Designing a minibinder against a bacterial HPt domain-containing protein

Our target was a bacterial HPt domain-containing protein, represented by this sequence: MTIRECYDAMGGNYADVEGRLRTEERIKKFVLRVLNDSSYELLCKSIEDRNMPEAFRAAHTIKGICQNLSLDRLYESSNNLAELLRNKEDYSADLEPVLEKVKEDYQVTIDCIKQLD

The starting minibinder had this sequence: MSEEEKDIQKRLENLEKQIEELSKKLEKDEMEPDDLENKLNKIILELMAAVEDAPPSFAYAVLPLLIKVIILLYKFLIKIIKKKKKKKKKKKQ

Structure prediction before any mutation:
Amino acid sequence: MTIRECYDAMGGNYADVEGRLRTEERIKKFVLRVLNDSSYELLCKSIEDRNMPEAFRAAHTIKGICQNLSLDRLYESSNNLAELLRNKEDYSADLEPVLEKVKEDYQVTIDCIKQLD
Amino acid sequence: MSEEEKDIQKRLENLEKQIEELSKKLEKDEMEPDDLENKLNKIILELMAAVEDAPPSFAYAVLPLLIKVIILLYKFLIKIIKKKKKKKKKKKQ
């Protein structure tokens, strides 16, 4: 799978990230680093532990990565979750549908990145 | 000027506009600190790409932008510290 095909499959904006990073080599380098980022794991663990401030920080970090790399699909879901968690101290079950969307989008994103040549 | 040098000049000019816009939003308190952080990181990434592509003769244009980013980062960190102090005060009440 080419980097452009990968961006299409994961719902990203290749033209936008190319405007910023300029080369496929540079874009590939940063996109591959997503596979080693621990923010998703931290997000899931933080919600299990009801540590809502940590969950916000993790969701916000995922959102930031998506902004940097123009991963628009995962950006939308992680932004929705981050805004829901902003300034929250307590768990609310209302977050669960929003969290499920992030998990779905994250899995699509990771699966696409793993298929890069 | 070559086409590549014209491209780099345009990229640096666009970065300067982005830095100034973000600086104004920081000064006016118009954006959440976390959102400011993400936009600053995006600017840093784009600046890094431009620096990697720029020939050494562009130091005259690159160095001022690096300094502006450092100053903006410093102002952002101060705003974060002040916001944490406000939250601490509210929890005591």

Every structure and outcome here reflects how a computational model saw the interface, and none was measured in a laboratory.

The first mutant combined N41R and E52R, and by the model it was far less likely to bind than the starting design. The binder's Asn41 had only grazed the target's Asn68, while Glu52 had formed a salt bridge with the target's Arg26. The mutant could not be placed reliably. Putting arginine opposite arginine may have turned attraction into repulsion, although the extra bulk at position 41 could also have mattered.

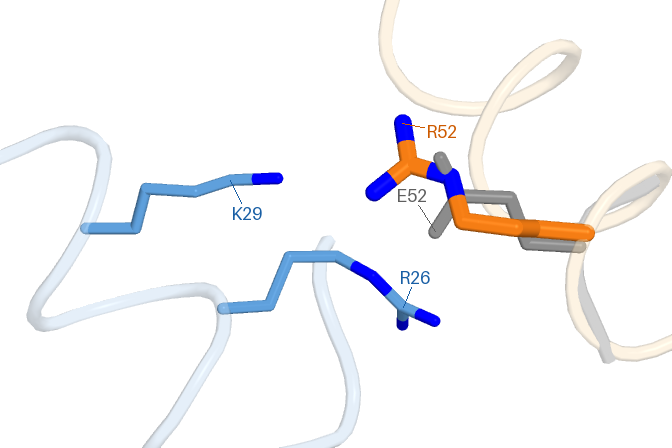
E52R, overlaid on the earlier pose near target Arg26 and Lys29, with the old side chain gray, the new one orange and target residues blue. The close-ups each come from a single predicted structure, whose polar contacts are dashed; the description keeps to bonds found in a majority of the models.

With N41E and E46Y, predicted affinity decreased relative to the start. Binder position 41 still brushed the target's Asn68, and Tyr46 lay against the target's Arg20, as the glutamate had. Elsewhere, the binder's Asn38 lost its hydrogen bond to target Gln67. One possible cost was the removal of a negative charge beside an arginine.

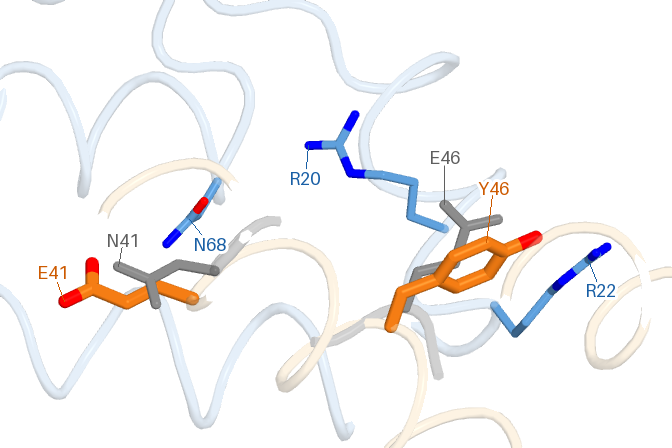
E46Y and N41E, with target Arg20, Arg22 and Asn68.

The pair D7G and E32D left predicted affinity about the same. Glycine at binder position 7 gave up a salt bridge with the target's Arg22, while Asp32 gained one with the target's Arg86, which Glu32 had scarcely reached. Perhaps one bridge paid for the other. The starting sequence remained our working design, the one on which each new mutant was built and against which it was judged.

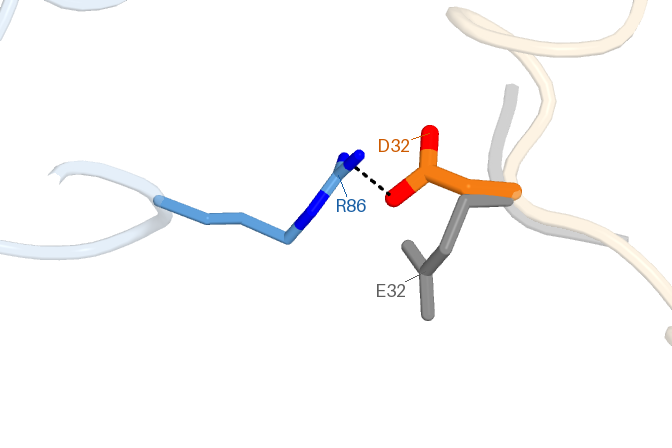
E32D, beside target Arg86.

Next came L45M with D53E, and this mutant was expected to be a much weaker binder. In the binder's second helix, Leu45 had nestled against target Leu21, Phe30 and Asn68, and Asp53 had paired with target Arg26. No trustworthy arrangement emerged afterward. Both substitutions look conservative, but each lengthens a side chain, so the result suggested that at least one site was sensitive to shape.

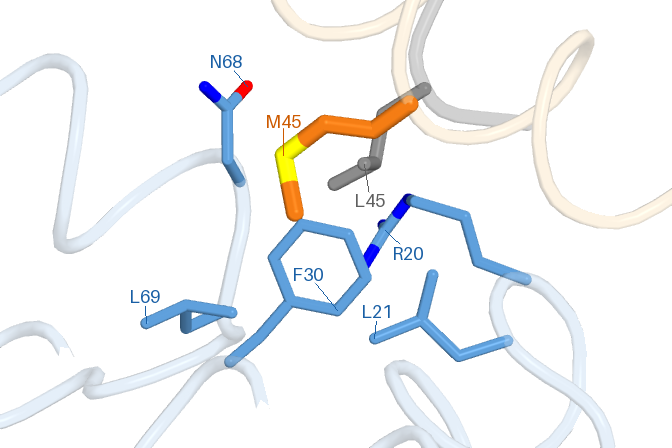
L45M, among target Arg20, Leu21, Phe30, Asn68 and Leu69.

When N38L and A59L were introduced, predicted affinity increased greatly. The binder's Asn38 had made hydrogen bonds to target His60 and Gln67, whereas Leu38 settled against target His60, Lys63 and Gly64. Glycine leaves room on a helix surface, and leucine can fill such a space without the cost of stripping water from an amide. Binder position 59 made no lasting contact before or after, though an indirect contribution was possible. Both substitutions entered the working design.

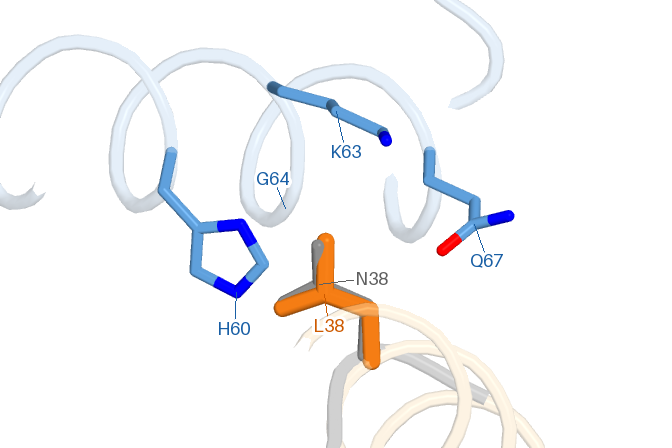
N38L, with target His60, Lys63, Gly64 and Gln67.

On that new background, L38K and L45F were expected to hurt severely. The binder's Leu38 had covered the target's His60, Lys63 and Gly64, and Leu45 the patch around target Phe30. With both replaced, the model found no dependable complex. Lysine would bring a positive charge toward target Lys63, and phenylalanine might be too bulky for the other site. Either could have been enough.

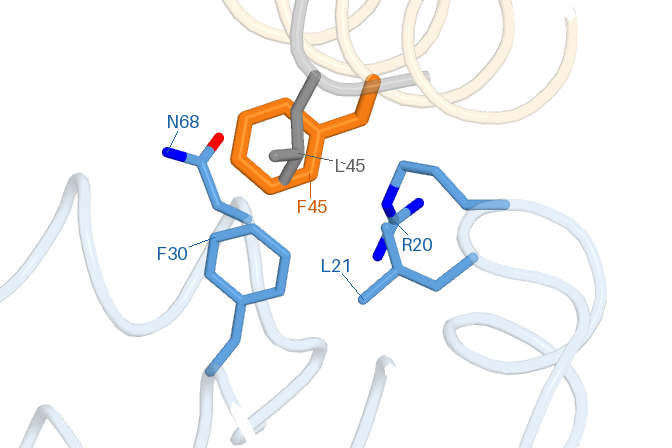
L45F, with target Arg20, Leu21, Phe30 and Asn68.

A mutant carrying D35Q and A49E was far less likely to bind, by the model. The binder's Asp35 had formed salt bridges with target Lys63 and Arg86, and Ala49 had rested against target Arg26. The new contacts were too uncertain to read. You might expect glutamate to suit a neighboring arginine, but it may have had no room there, and glutamine removed the charge behind the bridges at position 35.

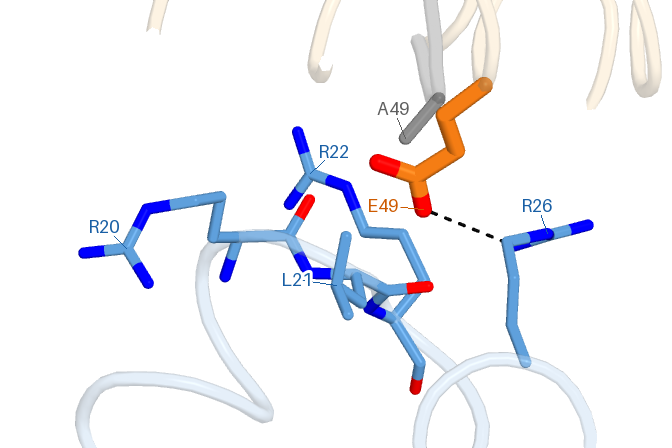
A49E, near target Arg20, Leu21, Arg22 and Arg26.

Together, E27D and E46K were expected to reduce affinity. Binder position 27 stayed off the interface, and Lys46 leaned on the target's Arg20 as Glu46 had, now with the same charge as its neighbor. Some packing was gained elsewhere, but the binder's Asp34 lost its backbone hydrogen bond to target His60, and Asp35 its bridge to target Lys63. The charge reversal seemed the likelier cause.

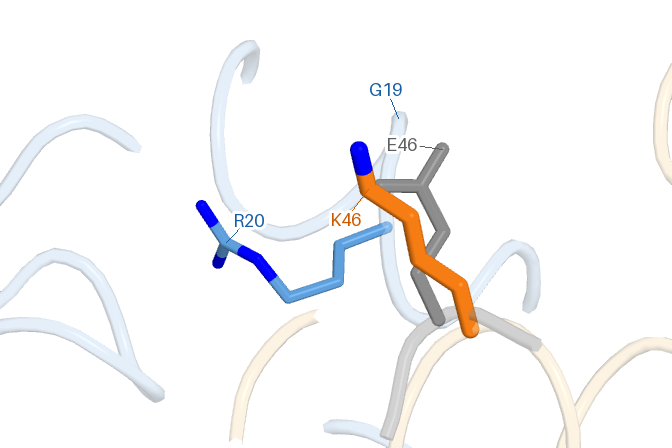
E46K, beside target Gly19 and Arg20.

Predicted affinity decreased with K42Q and P56E as well. The binder's Lys42 had touched target Arg20 and Gln67, despite sharing the arginine's charge. Gln42 relieved that repulsion, stayed against Arg20 and made a hydrogen bond to the backbone of Gln67. Binder position 56 had no regular partner in either form. These contacts did not explain the decline.

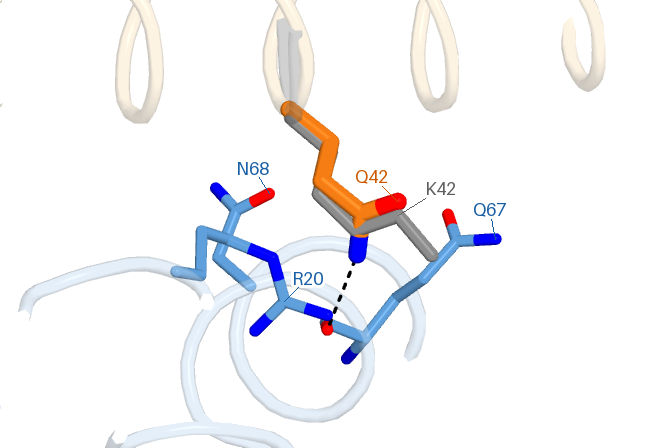
K42Q, with target Arg20, Gln67 and Asn68.

The substitutions D34N and E37L made little difference to predicted affinity. The binder's Asp34 had lain against target Phe56 and His60, with a backbone hydrogen bond to the histidine and a salt bridge to target Arg86. Asn34 only skimmed the two rings, and Leu37 lost the faint contact Glu37 had with His60. Meanwhile, the binder's Asp35 gained a hydrogen bond to that histidine, which may have compensated. So even a well-connected residue could be replaced.

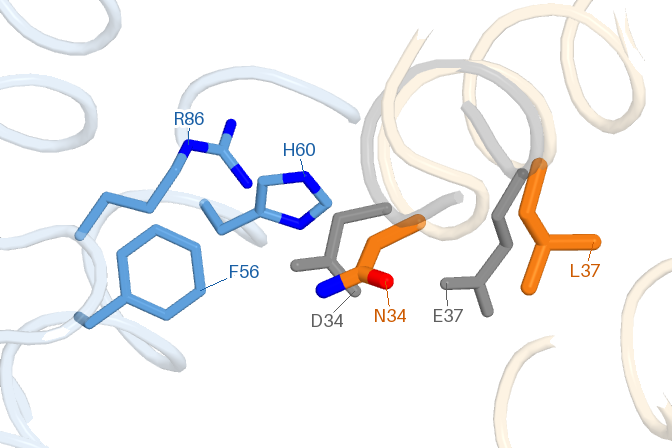
D34N and E37L, with target Phe56, His60 and Arg86.

Combining D35A with A49D decreased predicted affinity sharply, and the model could not settle on a bound arrangement. Alanine could not maintain the bridges from binder position 35 to target Lys63 and Arg86, while aspartate put a larger, charged group where Ala49 had met target Arg26. As before, these two positions changed together, so their effects could not be separated.

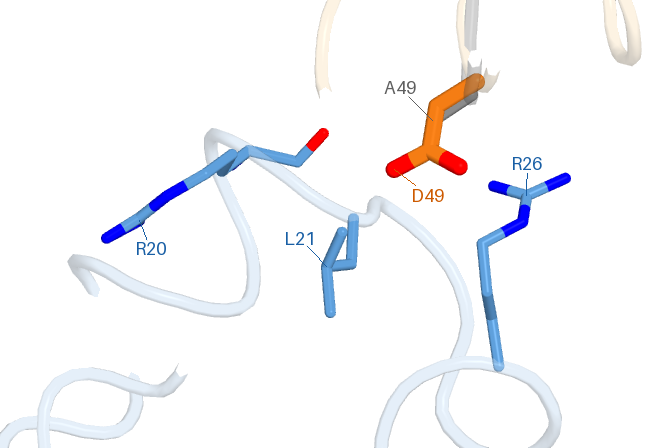
A49D, overlaid on the earlier pose near target Arg20, Leu21 and Arg26.

The mutant with D34P and L45Q was expected to be a far weaker binder. Pro34 still touched target Phe56 and His60, but lacked the aspartate's backbone hydrogen bond and salt bridge. Gln45 kept contact with target Leu21 while losing Phe30 and Asn68. The whole binder shifted, and its Asp35 parted from target Lys63. A polar amide was plausibly a poor match for that largely hydrophobic patch, though proline may have added to the damage.

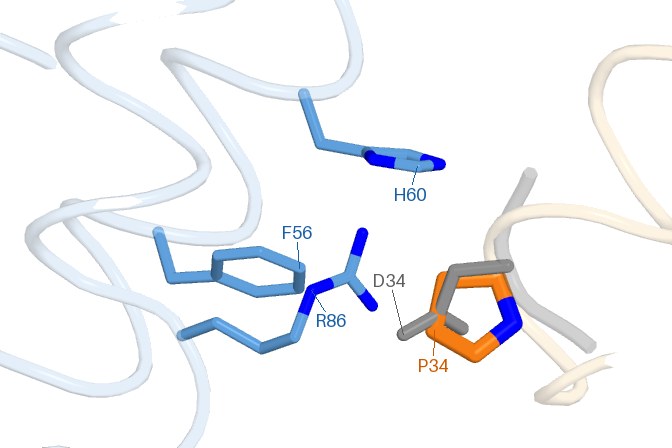
D34P, with target Phe56, His60 and Arg86.

Then L38N was paired with S57G, and predicted affinity decreased. Back at binder position 38, asparagine recovered its hydrogen bonds to target His60 and Gln67 and touched Gly64, but lacked leucine's contact with Lys63. Binder position 57 had no consistent contact either way. This supported the idea that nonpolar packing was worth more here than hydrogen bonding, with the caveat that glycine could also have loosened the third helix.

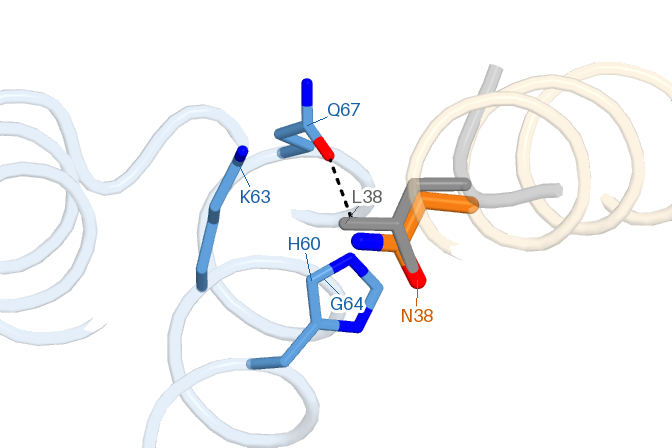
L38N, with target His60, Lys63, Gly64 and Gln67.

E32S with E37K was expected to reduce affinity greatly. The binder's Glu32 had rested on target Arg86, which Ser32 hardly reached, and Lys37 lost the glutamate's light touch on target His60. Other contacts rearranged: the binder's Asp35 lost its bridge to target Lys63, while Glu46 gained one to target Arg20. The local changes seemed small for such a result. Perhaps making this end of the binder less negative weakened its attraction to a basic surface.

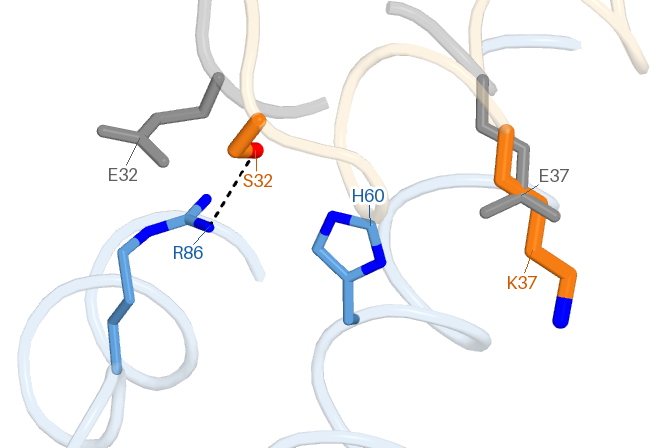
E32S and E37K, with target His60 and Arg86.

Bringing L38N and K42Q together gave a mutant that was expected to be a weaker binder. Asn38 hydrogen-bonded to target His60 and lay against it and Gly64, without leucine's reach to Lys63. Gln42 stayed beside target Arg20 and again bonded to the backbone of Gln67. Notice that both new residues added hydrogen bonds and the prediction still fell, consistent with a preference for leucine at binder position 38.

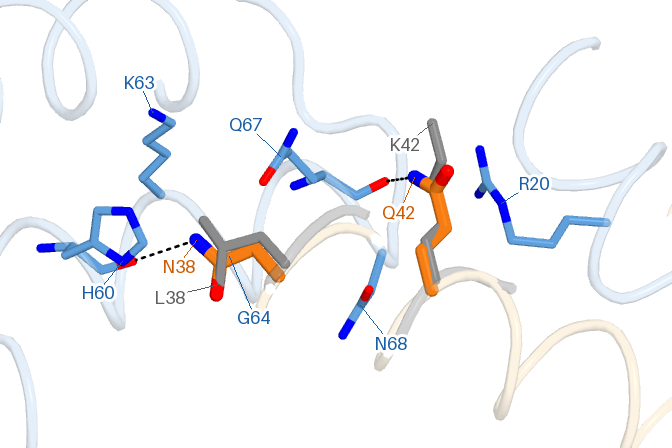
L38N and K42Q, with target Arg20, His60, Lys63, Gly64, Gln67 and Asn68.

With D7L and A49V, the design became less likely to bind, by the model. Leu7 gave up the aspartate's salt bridge to target Arg22. Val49 kept alanine's contact with target Arg26 and also reached Leu21 and Arg22. Because losing that bridge had been tolerated in the mutant with Gly7, suspicion fell more on valine, whose branched side chain could crowd the site and is less suited to a helix.

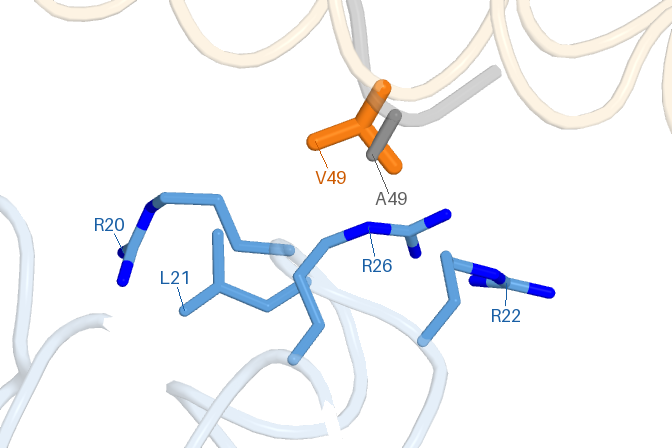
A49V, with target Arg20, Leu21, Arg22 and Arg26.

The combination of M31E and L77Q was expected to enhance affinity. Neither binder position, 31 in a loop or 77 in the third helix, held a steady contact before or after. Elsewhere, the binder's Asp35 gained a hydrogen bond to target His60 and Lys91 a salt bridge to target Glu89, while Asp34 lost its contact with target Phe56 and its backbone bond to His60. The added negative charge may have helped at a distance, but the contacts gave no clear explanation. Both substitutions joined the working design.

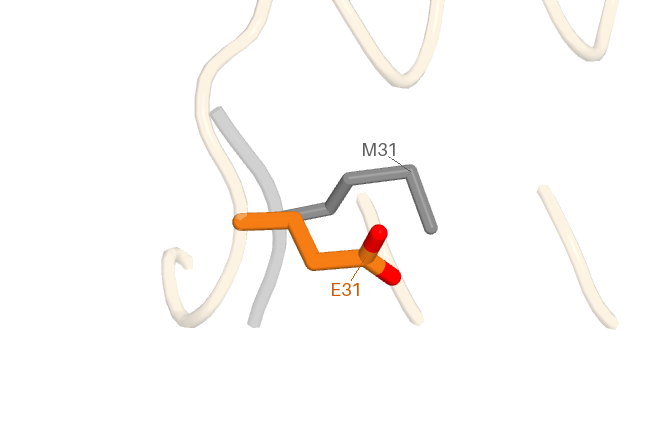
M31E, with no target residue near enough to be drawn.

Against that design, K42P and P55S left predicted affinity essentially unchanged. Pro42 kept contact with target Arg20, shedding both lysine's repulsion and its contact with target Gln67. Binder position 55 stayed clear of the interface, and Leu45 lost touch with target Leu21. Proline usually disturbs a helix, so this tolerance was surprising, and the contacts did not account for it. Neither substitution was kept.

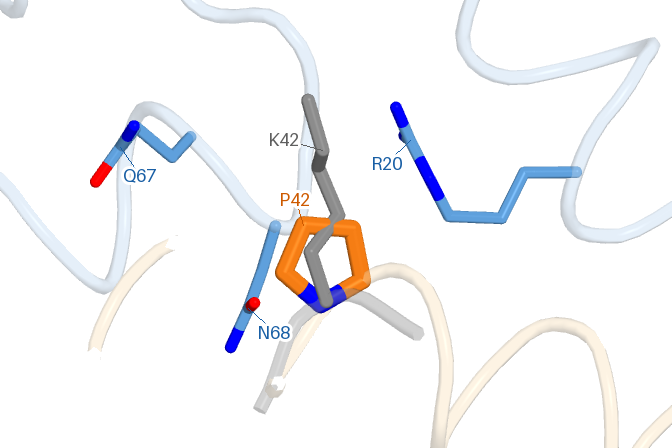
K42P, with target Arg20, Gln67 and Asn68.

The best design overall therefore carried N38L, A59L, M31E and L77Q. It had a confidently modelled interface and was expected to be a much stronger binder than the start. Here is its sequence: MSEEEKDIQKRLENLEKQIEELSKKLEKDEEEPDDLELKLNKIILELMAAVEDAPPSFLYAVLPLLIKVIILLYKFQIKIIKKKKKKKKKKKQ

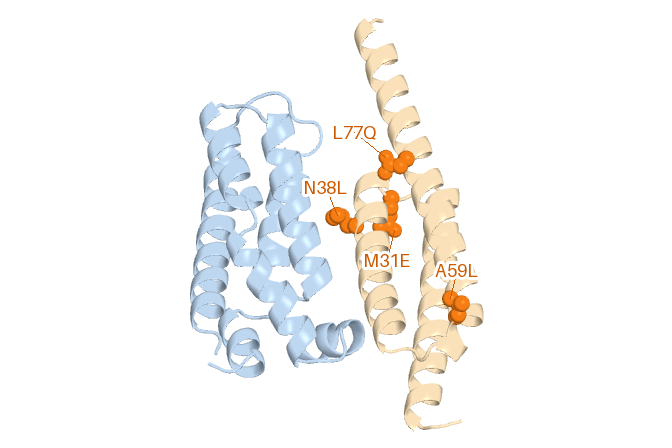
The final complex, with the target pale blue, the binder pale orange and the side chains that differ from the start as orange spheres.

So what did this target want from a binder? The predictions favored an interface carried by the binder's second helix, with leucine at position 38 over target His60, Lys63 and Gly64, leucine at 45 against target Leu21, Phe30 and Asn68, and a small alanine at 49 beside target Leu21 and Arg26. Around that core, they favored acidic binder residues facing the target's basic ones: Glu32 by Arg86, Asp35 between Lys63 and Arg86, Glu46 by Arg20, and Glu52 and Asp53 by Arg26. Binder positions 7, 34 and 42 each tolerated a replacement in one pairing.

Since the substitutions always came in pairs, these individual preferences remained inferences. Taken together, the predictions argued against polar residues at 38, reshaping or polarizing the side chain at 45, enlarging the one at 49, and turning acidic residues positive opposite the target's basic surface. They favored snug nonpolar side chains in the middle, with negative charge around them.